Reading a nanobody interface on a biotin/lipoyl-binding protein, one change at a time

The site studied here poses a mixed chemical problem. Greasy side chains lie beside lysines, which carry positive charge, and beside acids, which carry negative charge, while stretches of backbone offer hydrogen bonds. A binder must cover the grease, pair its charges sensibly and meet the backbone, all at once. The target is a bacterial biotin/lipoyl-binding protein, possibly one domain of a longer chain, and the binder is a nanobody, a single antibody domain that makes contact mostly through three loops, CDR1, CDR2 and CDR3.

The structures below are models, and every statement about binding rests on computed scoring of the interface, not on experiment.

Target sequence: MPGFIRKVLVVNGQTVKKGDRLAVLEAMKMEHALTAPFDGIVKQVFFKEGDRVGQDEIIVKLEAEAKKTT

Starting nanobody sequence: EVQLVESGGGLVQAGDSLRLSCTASGRISSGADMAWFRQAPGKEREFVSVINWLSRSTDYADSVRGRFSISADSAKNTVYLQMNSLKPEDTAVYYCAVREFVLGLSVNSEKNFEHWGQGTQVTVSS

Here is the predicted structure of the unmutated complex.
């Protein structure tokens, strides 16, 4: 259940596109890539490489970029 | 400030269907998650379902999967919970909640949601 941060691939304020990898975790002996589900801006990264993370902990907060369409 | 108003609760018989609505007022991020939680008498509030406004990705608690369906109407700032095949154990106050989009291992606990409605009572008699 607890996991570890293997990689942090983004910083606060970084623009990302749908599908970009934001962080990589190890949980339950498997690597899990956290990817952006939409285009956006990284609002905050809460952990660094090597940190332990538990269930219910937020790792990355993301704000959607495409608010308007013409 | 965001405000959430639930509606559609009521008294129904086991096996019936009911649709709940949650209408948001104020500014909500287009990438926000909207969720339903419920709290039965004497129990902790538990996750029911979640939908992302932008991606429309959904998830459900195992206890309701296959019976409940969450959907969204962005034009009306409204999220719906269609509850089918209701059982007496579905009796609870149902709450709508919203958060900015977050990523983690498992983030659907109540502590990760920022704004909550007042709740709507659903009672399923046997």
């Amino acid at each position: 259940m607890p996991g570890f941060i293997r990689k942090v691939l983004v910083v606060n304020g970084q623009t990302v596109k749908k599908g970009d990898r934001l962080a990589v975790l190890e949980a339950m002996k498997m690597e899990h890539a956290l990817t952006a589900p939409f285009d956006g801006i990284v609002k905050q990264v809460f952990f660094k490489e090597g940190d332990r993370v538990g269930q219910d902990e937020i790792i990355v907060k993301l704000e959607a970029e495409a608010k308007k369409t013409t | 400030e965001v405000q959430l108003v639930e509606s559609g609760g009521g008294l129904v018989q086991a096996g019936d269907s009911l649709r709940l609505s949650c209408t948001a007022s104020g500014r909500i991020s287009s990438g926000a998650d909207m969720a339903w939680f419920r709290q039965a008498p004497g129990k902790e509030r538990e996750f029911v379902s979640v939908i992302n406004w932008l991606s429309r990705s959904t998830d459900y608690a195992d206890s309701v999967r296959g019976r409940f369906s969450i959907s969204a109407d962005s034009a009306k700032n409204t999220v719906y919970l269609q509850m089918n095949s209701l059982k007496p154990e579905d009796t609870a106050v149902y709450y709508c909640a919203v958060r900015e989009f977050v990523l983690g291992l498992s983030v659907n606990s109540e502590k990760n949601f920022e704004h909550w409605g007042q709740g709507t009572q659903v009672t399923v008699s046997s």

Numbering runs sequentially along each chain as shown, not by an antibody scheme. In the starting model, CDR3 did most of the work. The binder's Glu100 formed salt bridges with the target's Lys43 and Lys61. Phe101 packed against Pro37, Phe38 and Leu62, and Leu103 against Leu22, Leu34 and Val60. Both also paired backbone to backbone with the target, Phe101 with Leu62 and Leu103 with Ile59 and Val60. Further along the loop, several residues gathered around the target's Asp56. From CDR2, Leu54 packed on Phe38. This starting design was the first template, and a variant replaced it only when its computed binding was higher.

1. The first variant carried Asn52→Arg in CDR2 and Ser109→Arg in CDR3, and computed binding went far down. The template was kept. Asn52 had only grazed the target's Phe38, while Ser109 had packed on Asp56. With both arginines in place, the model could not settle on a trustworthy arrangement for either. Arginine's positive charge should suit Asp56, so its bulk is the likelier problem, though that is an inference and the two changes cannot be separated.

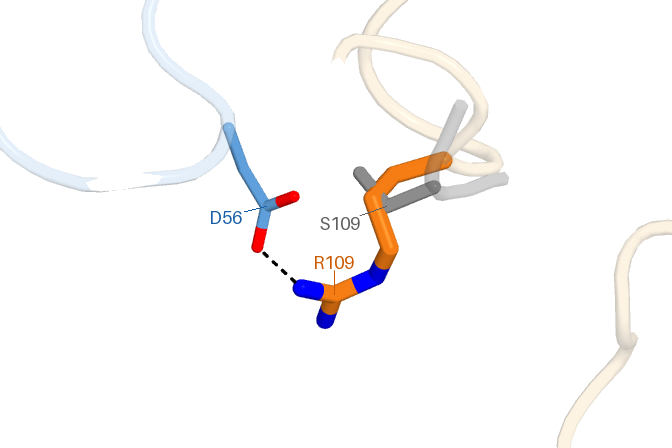
Close-up of Ser109→Arg beside the target's Asp56, with the old side chain gray, the new one orange and the target's residue blue. The close-ups each come from a single predicted structure, whose polar contacts are dashed; the text goes by what most predictions agree on, which may be fewer bonds.

2. Phe101→Leu and Ser106→Thr, both in CDR3, were made together; computed binding went down, and the template stayed. Phe101 had packed on the target's Pro37, Phe38 and Leu62 and shared a backbone hydrogen bond with Leu62. Ser106 had paired backbone to backbone with Asp56. Neither new residue was placed reliably, so the contacts do not show which change did the harm, or how.

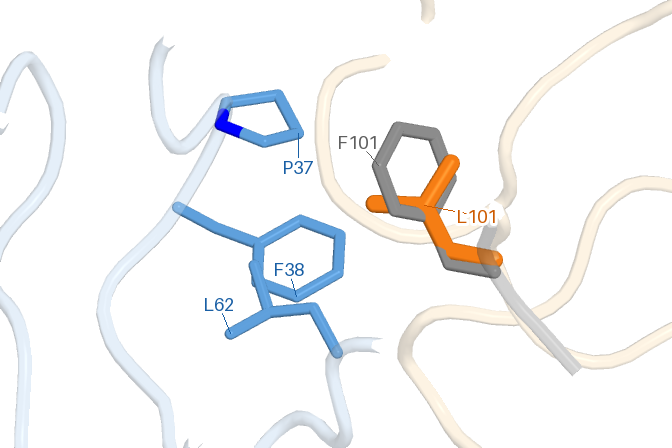
Close-up of Phe101→Leu with the target's Pro37, Phe38 and Leu62.

3. Next came Ser29→Leu in CDR1 with Ser106→Tyr in CDR3. Computed binding held level, so the template did not change. Ser29 had brushed the target's Ala64; Leu29 brushed Glu63 instead. Tyr106 kept the backbone hydrogen bond with Asp56 and added packing on Gln55. Leucine has no polar group to offer an acid such as Glu63, which may be why the CDR1 change brought no visible benefit.

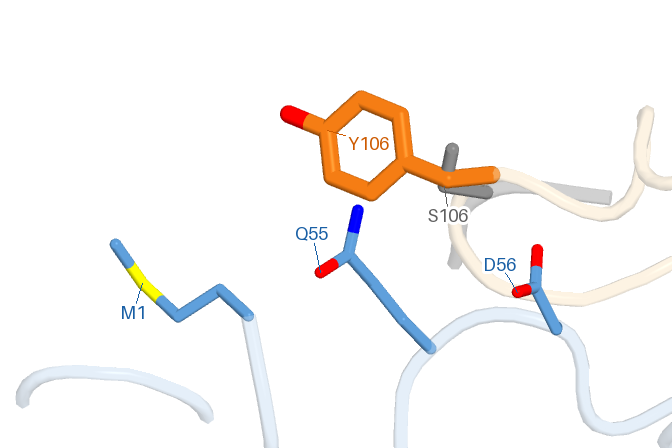
Close-up of Ser106→Tyr with the target's Met1, Gln55 and Asp56.

4. Ser106→Asn was made alone, and computed binding barely moved. The template remained in place. Asn106 kept the backbone-to-backbone hydrogen bond with the target's Asp56, and the neighbouring Leu105 gained one of its own with the same residue. The likely reason for the flat result is that serine and asparagine are both small and polar, and the bond at this position is made by backbone that both share.

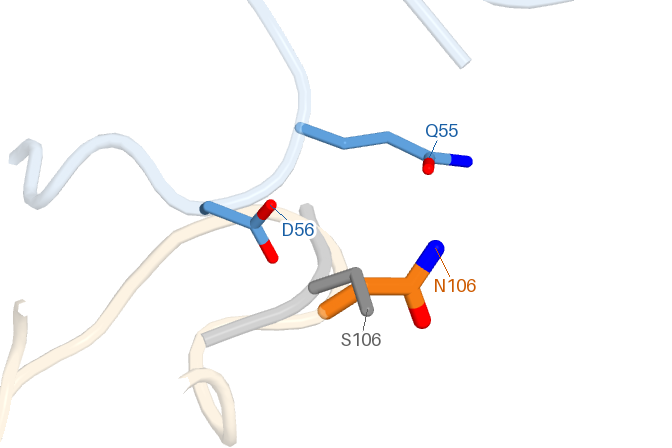
Close-up of Ser106→Asn with the target's Gln55 and Asp56.

5. Val102→Ser, a single change in CDR3, sent computed binding down, and the template was retained. Val102 had packed on the target's Ile58 and Lys61. Ser102 had no dependable position in the model, so its own contacts cannot be read. A plausible inference is that serine, smaller and more polar than valine, offers less to a greasy neighbour such as Ile58.

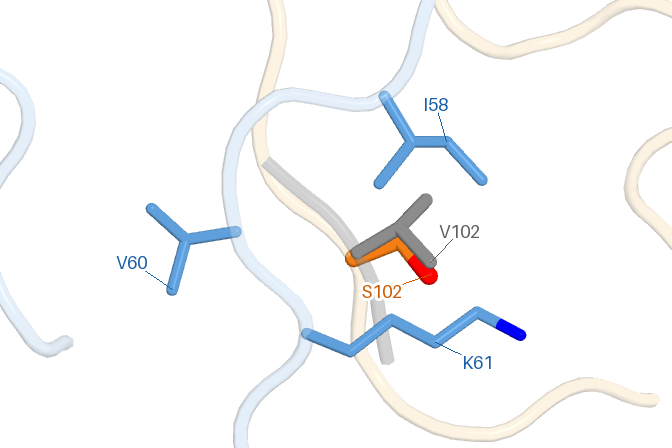
Close-up of Val102→Ser with the target's Ile58, Val60 and Lys61.

6. With Phe101→Met, computed binding was about the same as before, and the template carried on unchanged. Met101 still packed on the target's Pro37 and Phe38 and still shared the backbone hydrogen bond with Leu62, but the side-chain packing on Leu62 was gone. Methionine is greasy and flexible, and it probably filled in for most of what the ring had done. An aromatic side chain therefore did not look essential here.

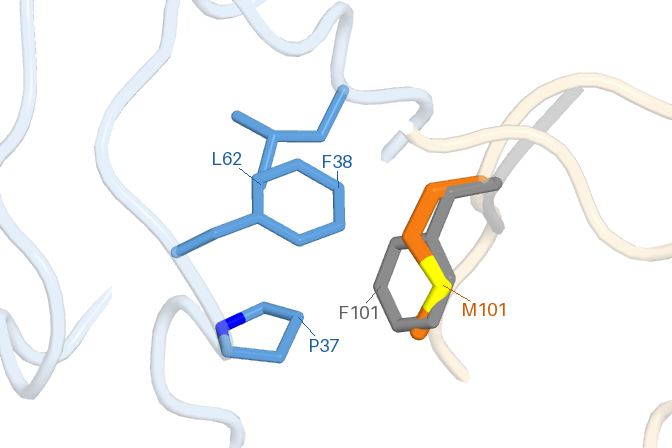
Close-up of Phe101→Met with the target's Pro37, Phe38 and Leu62.

7. Ser29→Asp in CDR1 was tried by itself. Computed binding went up, and this variant became the template. Where Ser29 had hardly met the target, Asp29 packed on Glu63, and its side chain formed a hydrogen bond with the backbone of Ala64. The pairing had a cost, since Asp29 and Glu63 are both negative and sit close together. The inference is that the new hydrogen bond outweighed that repulsion.

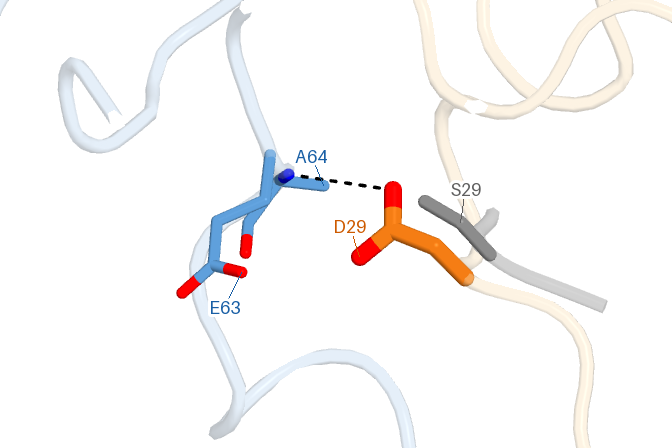
Close-up of Ser29→Asp with the target's Glu63 and Ala64.

8. Phe101→Glu and Asn108→Tyr, both in CDR3, went in together, and up went computed binding again. The template now held Asp29, Glu101 and Tyr108. Glu101 kept the packing on the target's Pro37 and Phe38 and the backbone bond with Leu62, though not the packing on Leu62. Leu103 now packed on both Pro37 and Leu62. Asn108 had made no steady contact, whereas the backbone of Tyr108, not its ring, hydrogen-bonded with Asp56. Leu105 gained a backbone bond with Asp56 as Ser109 lost its packing there. This wider spread of contacts may explain the rise, but the credit cannot be divided between the two changes.

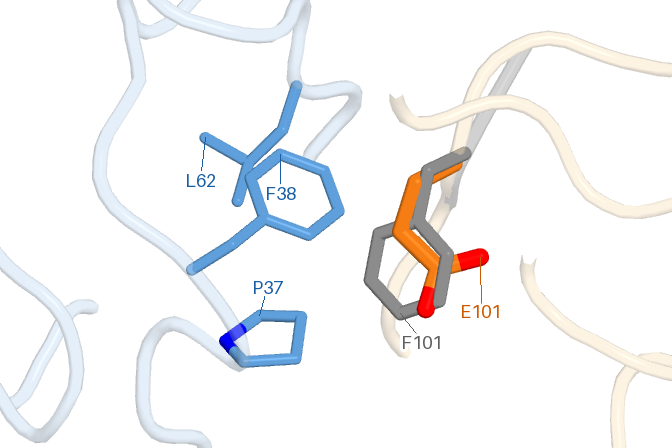
Close-up of Phe101→Glu with the target's Pro37, Phe38 and Leu62.

9. Val102→Ser returned, this time with Val107→Ile, and computed binding went sharply down. The template was left alone. Val102 had packed on the target's Ile58 and Lys61, and Val107 on Asp56 and Ile58. The model gave no reliable placement for either replacement. Isoleucine is slightly larger than valine and may have fitted poorly, but the pair does not reveal how much each change contributed.

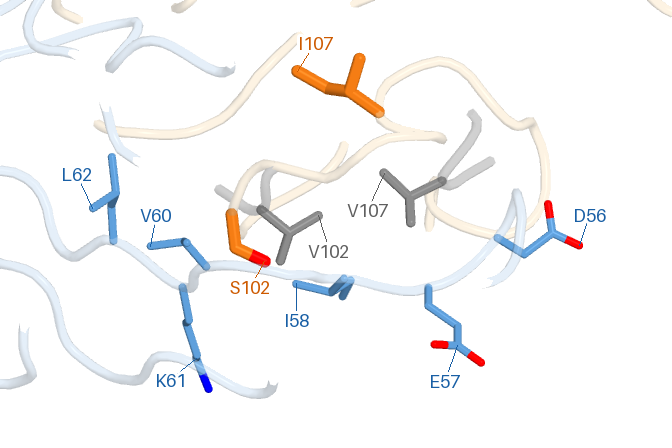
Close-up of Val102→Ser and Val107→Ile with the target's Asp56, Glu57, Ile58, Val60, Lys61 and Leu62.

10. Val102→Ser was then combined with Ser106→Asn. No real shift in computed binding followed, and the template stood. Ser102 kept its packing on the target's Ile58 but lost Lys61, while Asn106 skimmed Gln55 and Asp56 much as Ser106 had. Elsewhere, Glu100 stopped packing on Lys61, and Leu103 stopped packing on Leu22 and Leu34. Those losses would suggest a fall, so the contacts do not explain the level result.

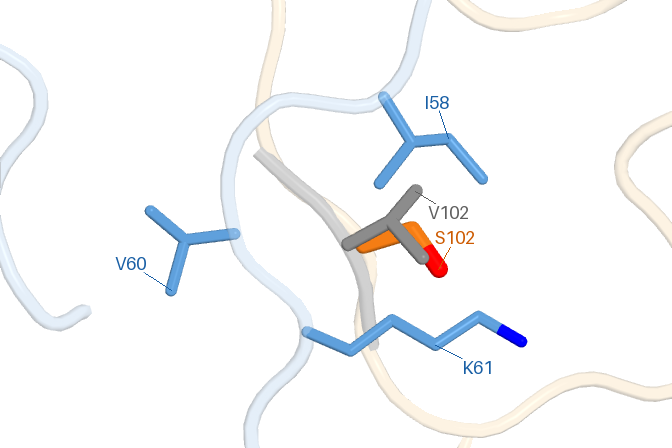
Close-up of Val102→Ser with the target's Ile58, Val60 and Lys61.

11. Val102→Ala and Leu103→Phe altered two neighbours in CDR3, and computed binding dropped a long way. The template was not replaced. Leu103 had packed on the target's Leu22, Leu34, Pro37 and Leu62, with backbone hydrogen bonds to Ile59 and Val60. Once both residues were changed, neither could be placed with confidence. Phenylalanine's larger, stiffer ring may not have fitted where leucine had been, but the alanine beside it could also have contributed.

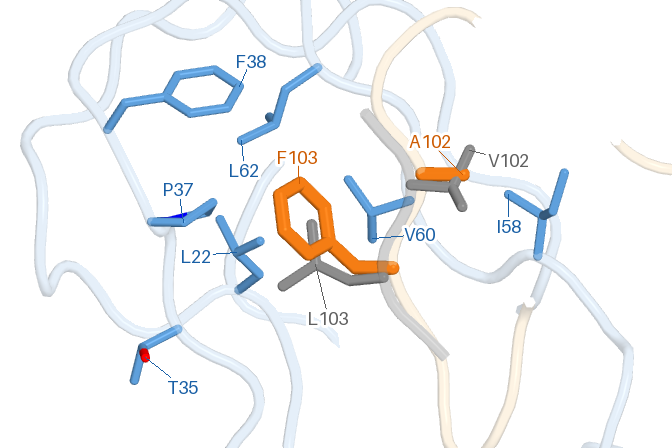
Close-up of Val102→Ala and Leu103→Phe with the target's Leu22, Thr35, Pro37, Phe38, Ile58, Val60 and Leu62.

12. Gly31→Asp in CDR1 was paired with Ser106→Tyr in CDR3; the result was a large fall in computed binding, and the template was kept. Asp31 packed on the target's Phe38 and Ala64, and its side chain hydrogen-bonded with the backbone of Ala64. Tyr106 packed on Gln55. Meanwhile Asp29 lost both its packing on Glu63 and its own bond with Ala64, and Glu100 lost its packing on Lys43. One inference is that a second acid in CDR1 competed with the first instead of adding to it.

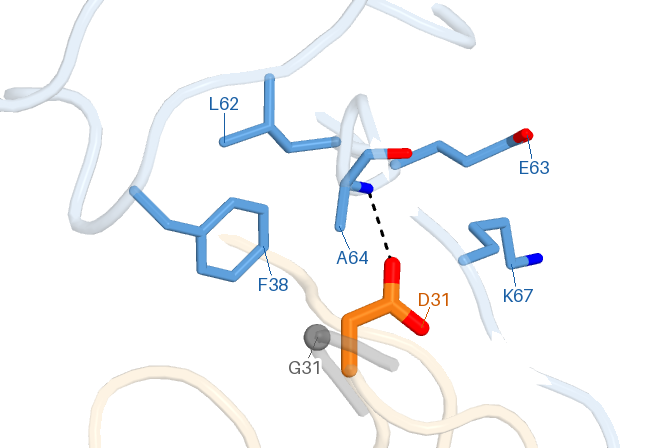
Close-up of Gly31→Asp with the target's Phe38, Leu62, Glu63, Ala64 and Lys67.

13. Asn52→Val was a lone change in CDR2. Computed binding fell heavily, leaving the template as it was. Val52 packed on the target's Phe38, which Asn52 had only skimmed, so the local contact looked fuller. Yet Asp29 lost its packing on Glu63 and its hydrogen bond with Ala64, and Glu100 lost its packing on Lys61. The greasy contact probably did not repay those losses around charged and polar groups.

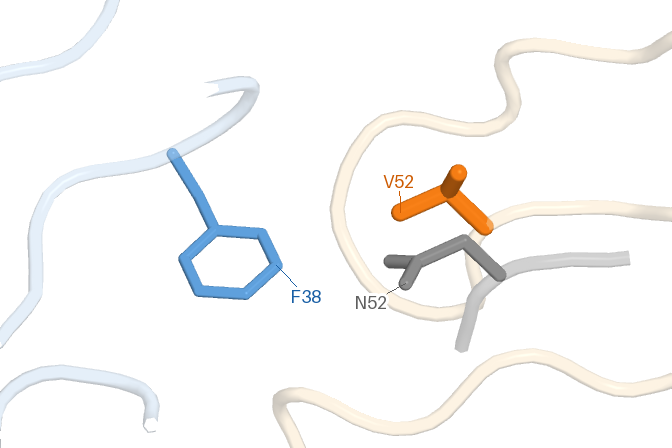
Close-up of Asn52→Val with the target's Phe38.

14. Ser106→Asn was tested alone on the newer template, and computed binding again stayed flat. Nothing was carried forward. Asn106 formed a backbone-to-backbone hydrogen bond with the target's Asp56, and Ser109 regained packing on that residue. Against this, Leu103 lost its packing on Pro37 and Leu62. The polar gains and greasy losses may simply have cancelled.

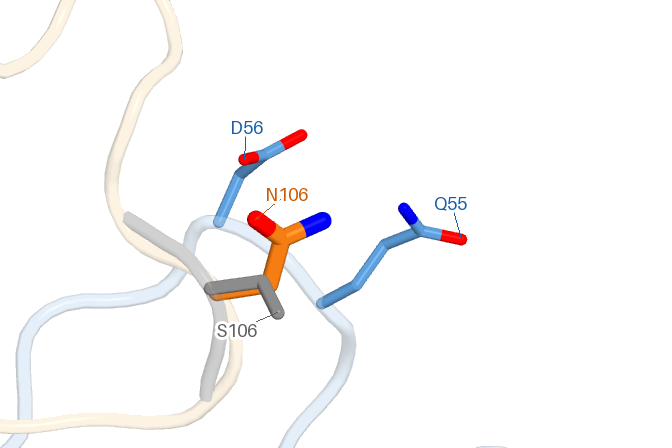
Close-up of Ser106→Asn with the target's Gln55 and Asp56.

15. Asn52→Phe in CDR2 came with Glu101→Phe in CDR3, which restored the starting residue at 101. Computed binding went far down, and the template held. Glu101 had packed on the target's Pro37 and Phe38 and bonded through its backbone with Leu62. Neither phenylalanine settled into a believable position. Two bulky rings introduced near Phe38 may have crowded the site, though the blame cannot be assigned to one of them.

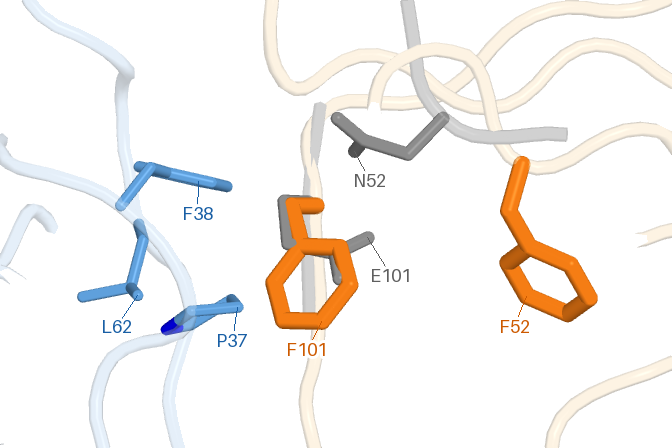
Close-up of Asn52→Phe and Glu101→Phe with the target's Pro37, Phe38 and Leu62.

16. For Ser106→Lys, made alone, computed binding went up, and Lys106 joined Asp29, Glu101 and Tyr108 in the template. The contacts do not account for this: Lys106 skimmed the target's Gln55 and Asp56 just as Ser106 had, and Val102 even lost its packing on Lys61. A tentative inference is that lysine's positive charge was favourable near the negative Asp56 without close contact.

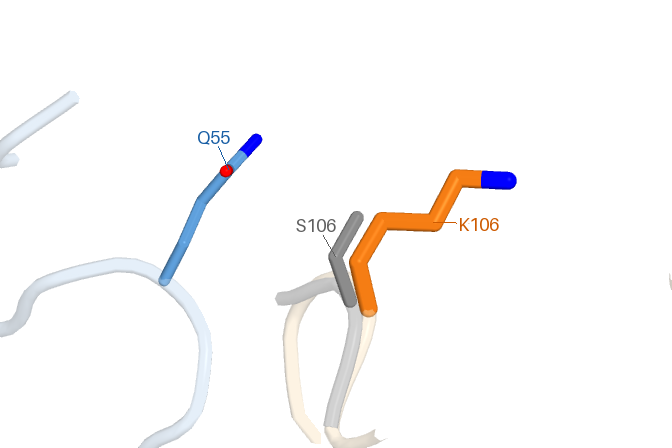
Close-up of Ser106→Lys with the target's Gln55.

17. Ser109→Phe, again a single change, brought computed binding steeply down, and the template was unaltered. Ser109 had hydrogen-bonded with the target's Asp56 through both its backbone and its side chain; Phe109 only packed on it. Val102 regained packing on Lys61, but Leu103 lost Leu22, and the backbones of Leu105 and Tyr108 lost their bonds with Asp56. Phenylalanine's side chain cannot hydrogen-bond as serine's does, which probably made it a poor partner for an acid.

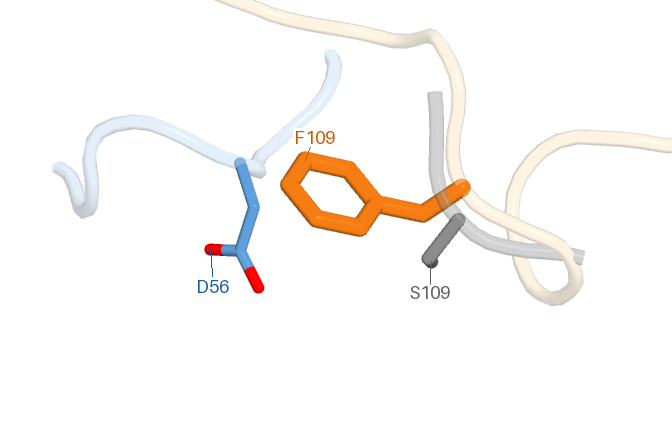
Close-up of Ser109→Phe with the target's Asp56.

18. Val102→Ser was tried alone once more, now beside Lys106. Down went computed binding, and the template was not updated. Ser102 still packed on the target's Ile58, but Leu103 lost its packing on Leu22 and Leu62. The smaller, more polar side chain probably gave the greasy part of the interface less support.

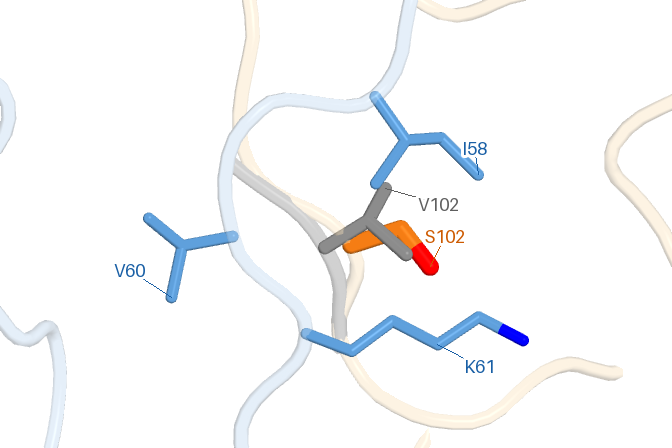
Close-up of Val102→Ser with the target's Ile58, Val60 and Lys61.

The best design overall was therefore the template formed at variant 16, with Ser29→Asp, Phe101→Glu, Ser106→Lys and Asn108→Tyr. Its computed binding was far above that of the starting design, and its modelled interface was confident.

Final nanobody sequence: EVQLVESGGGLVQAGDSLRLSCTASGRIDSGADMAWFRQAPGKEREFVSVINWLSRSTDYADSVRGRFSISADSAKNTVYLQMNSLKPEDTAVYYCAVREEVLGLKVYSEKNFEHWGQGTQVTVSS

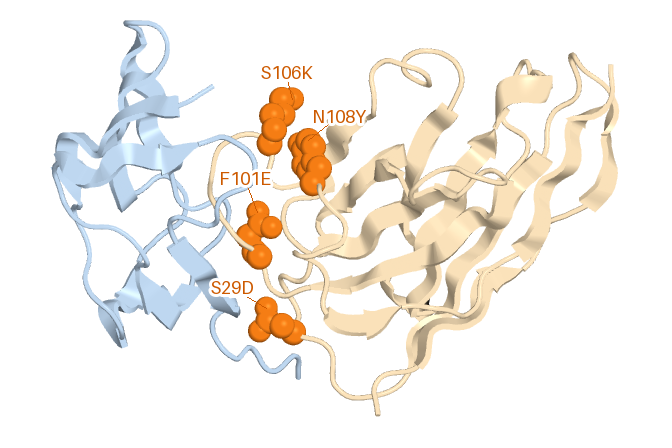
The whole final complex, with the target pale blue, the binder pale orange and the side chains that differ from the start shown as orange spheres.

What this target wants from a binder

The predictions favor a CDR3 that combines grease, charge and backbone pairing. At 103, leucine reaches the target's Leu22, Leu34, Pro37, Val60 and Leu62; phenylalanine fared badly there, though only alongside another change. At 102, valine is the safer choice, since serine alone lowered computed binding twice, even if it was neutral beside Asn106. Position 101 accepts methionine, and glutamate appeared in a better variant together with Tyr108, so an aromatic side chain is not required.

Charge should follow the target's own pattern. Glu100 answers Lys43 and Lys61, with Glu114 also bridging to Lys61, while Lys111 pairs with Asp56. Around Asp56, small and polar suits position 109: serine bonds there, and phenylalanine alone was strongly unfavorable. Position 106 is more forgiving. Asparagine was neutral and lysine favorable, while tyrosine and threonine were seen only in pairs, with mixed results.

In CDR1, aspartate at 29 is favored for its hydrogen bond with the backbone of Ala64, despite the nearby Glu63. Adding another acid at 31 is doubtful, though it was tested only with Tyr106. In CDR2, Asn52 is best left alone: valine alone cost a great deal, and arginine and phenylalanine both appeared in pairs that fell far. The broader caution is that a fuller contact in one place can cost better ones elsewhere, so a change is best judged by the whole interface.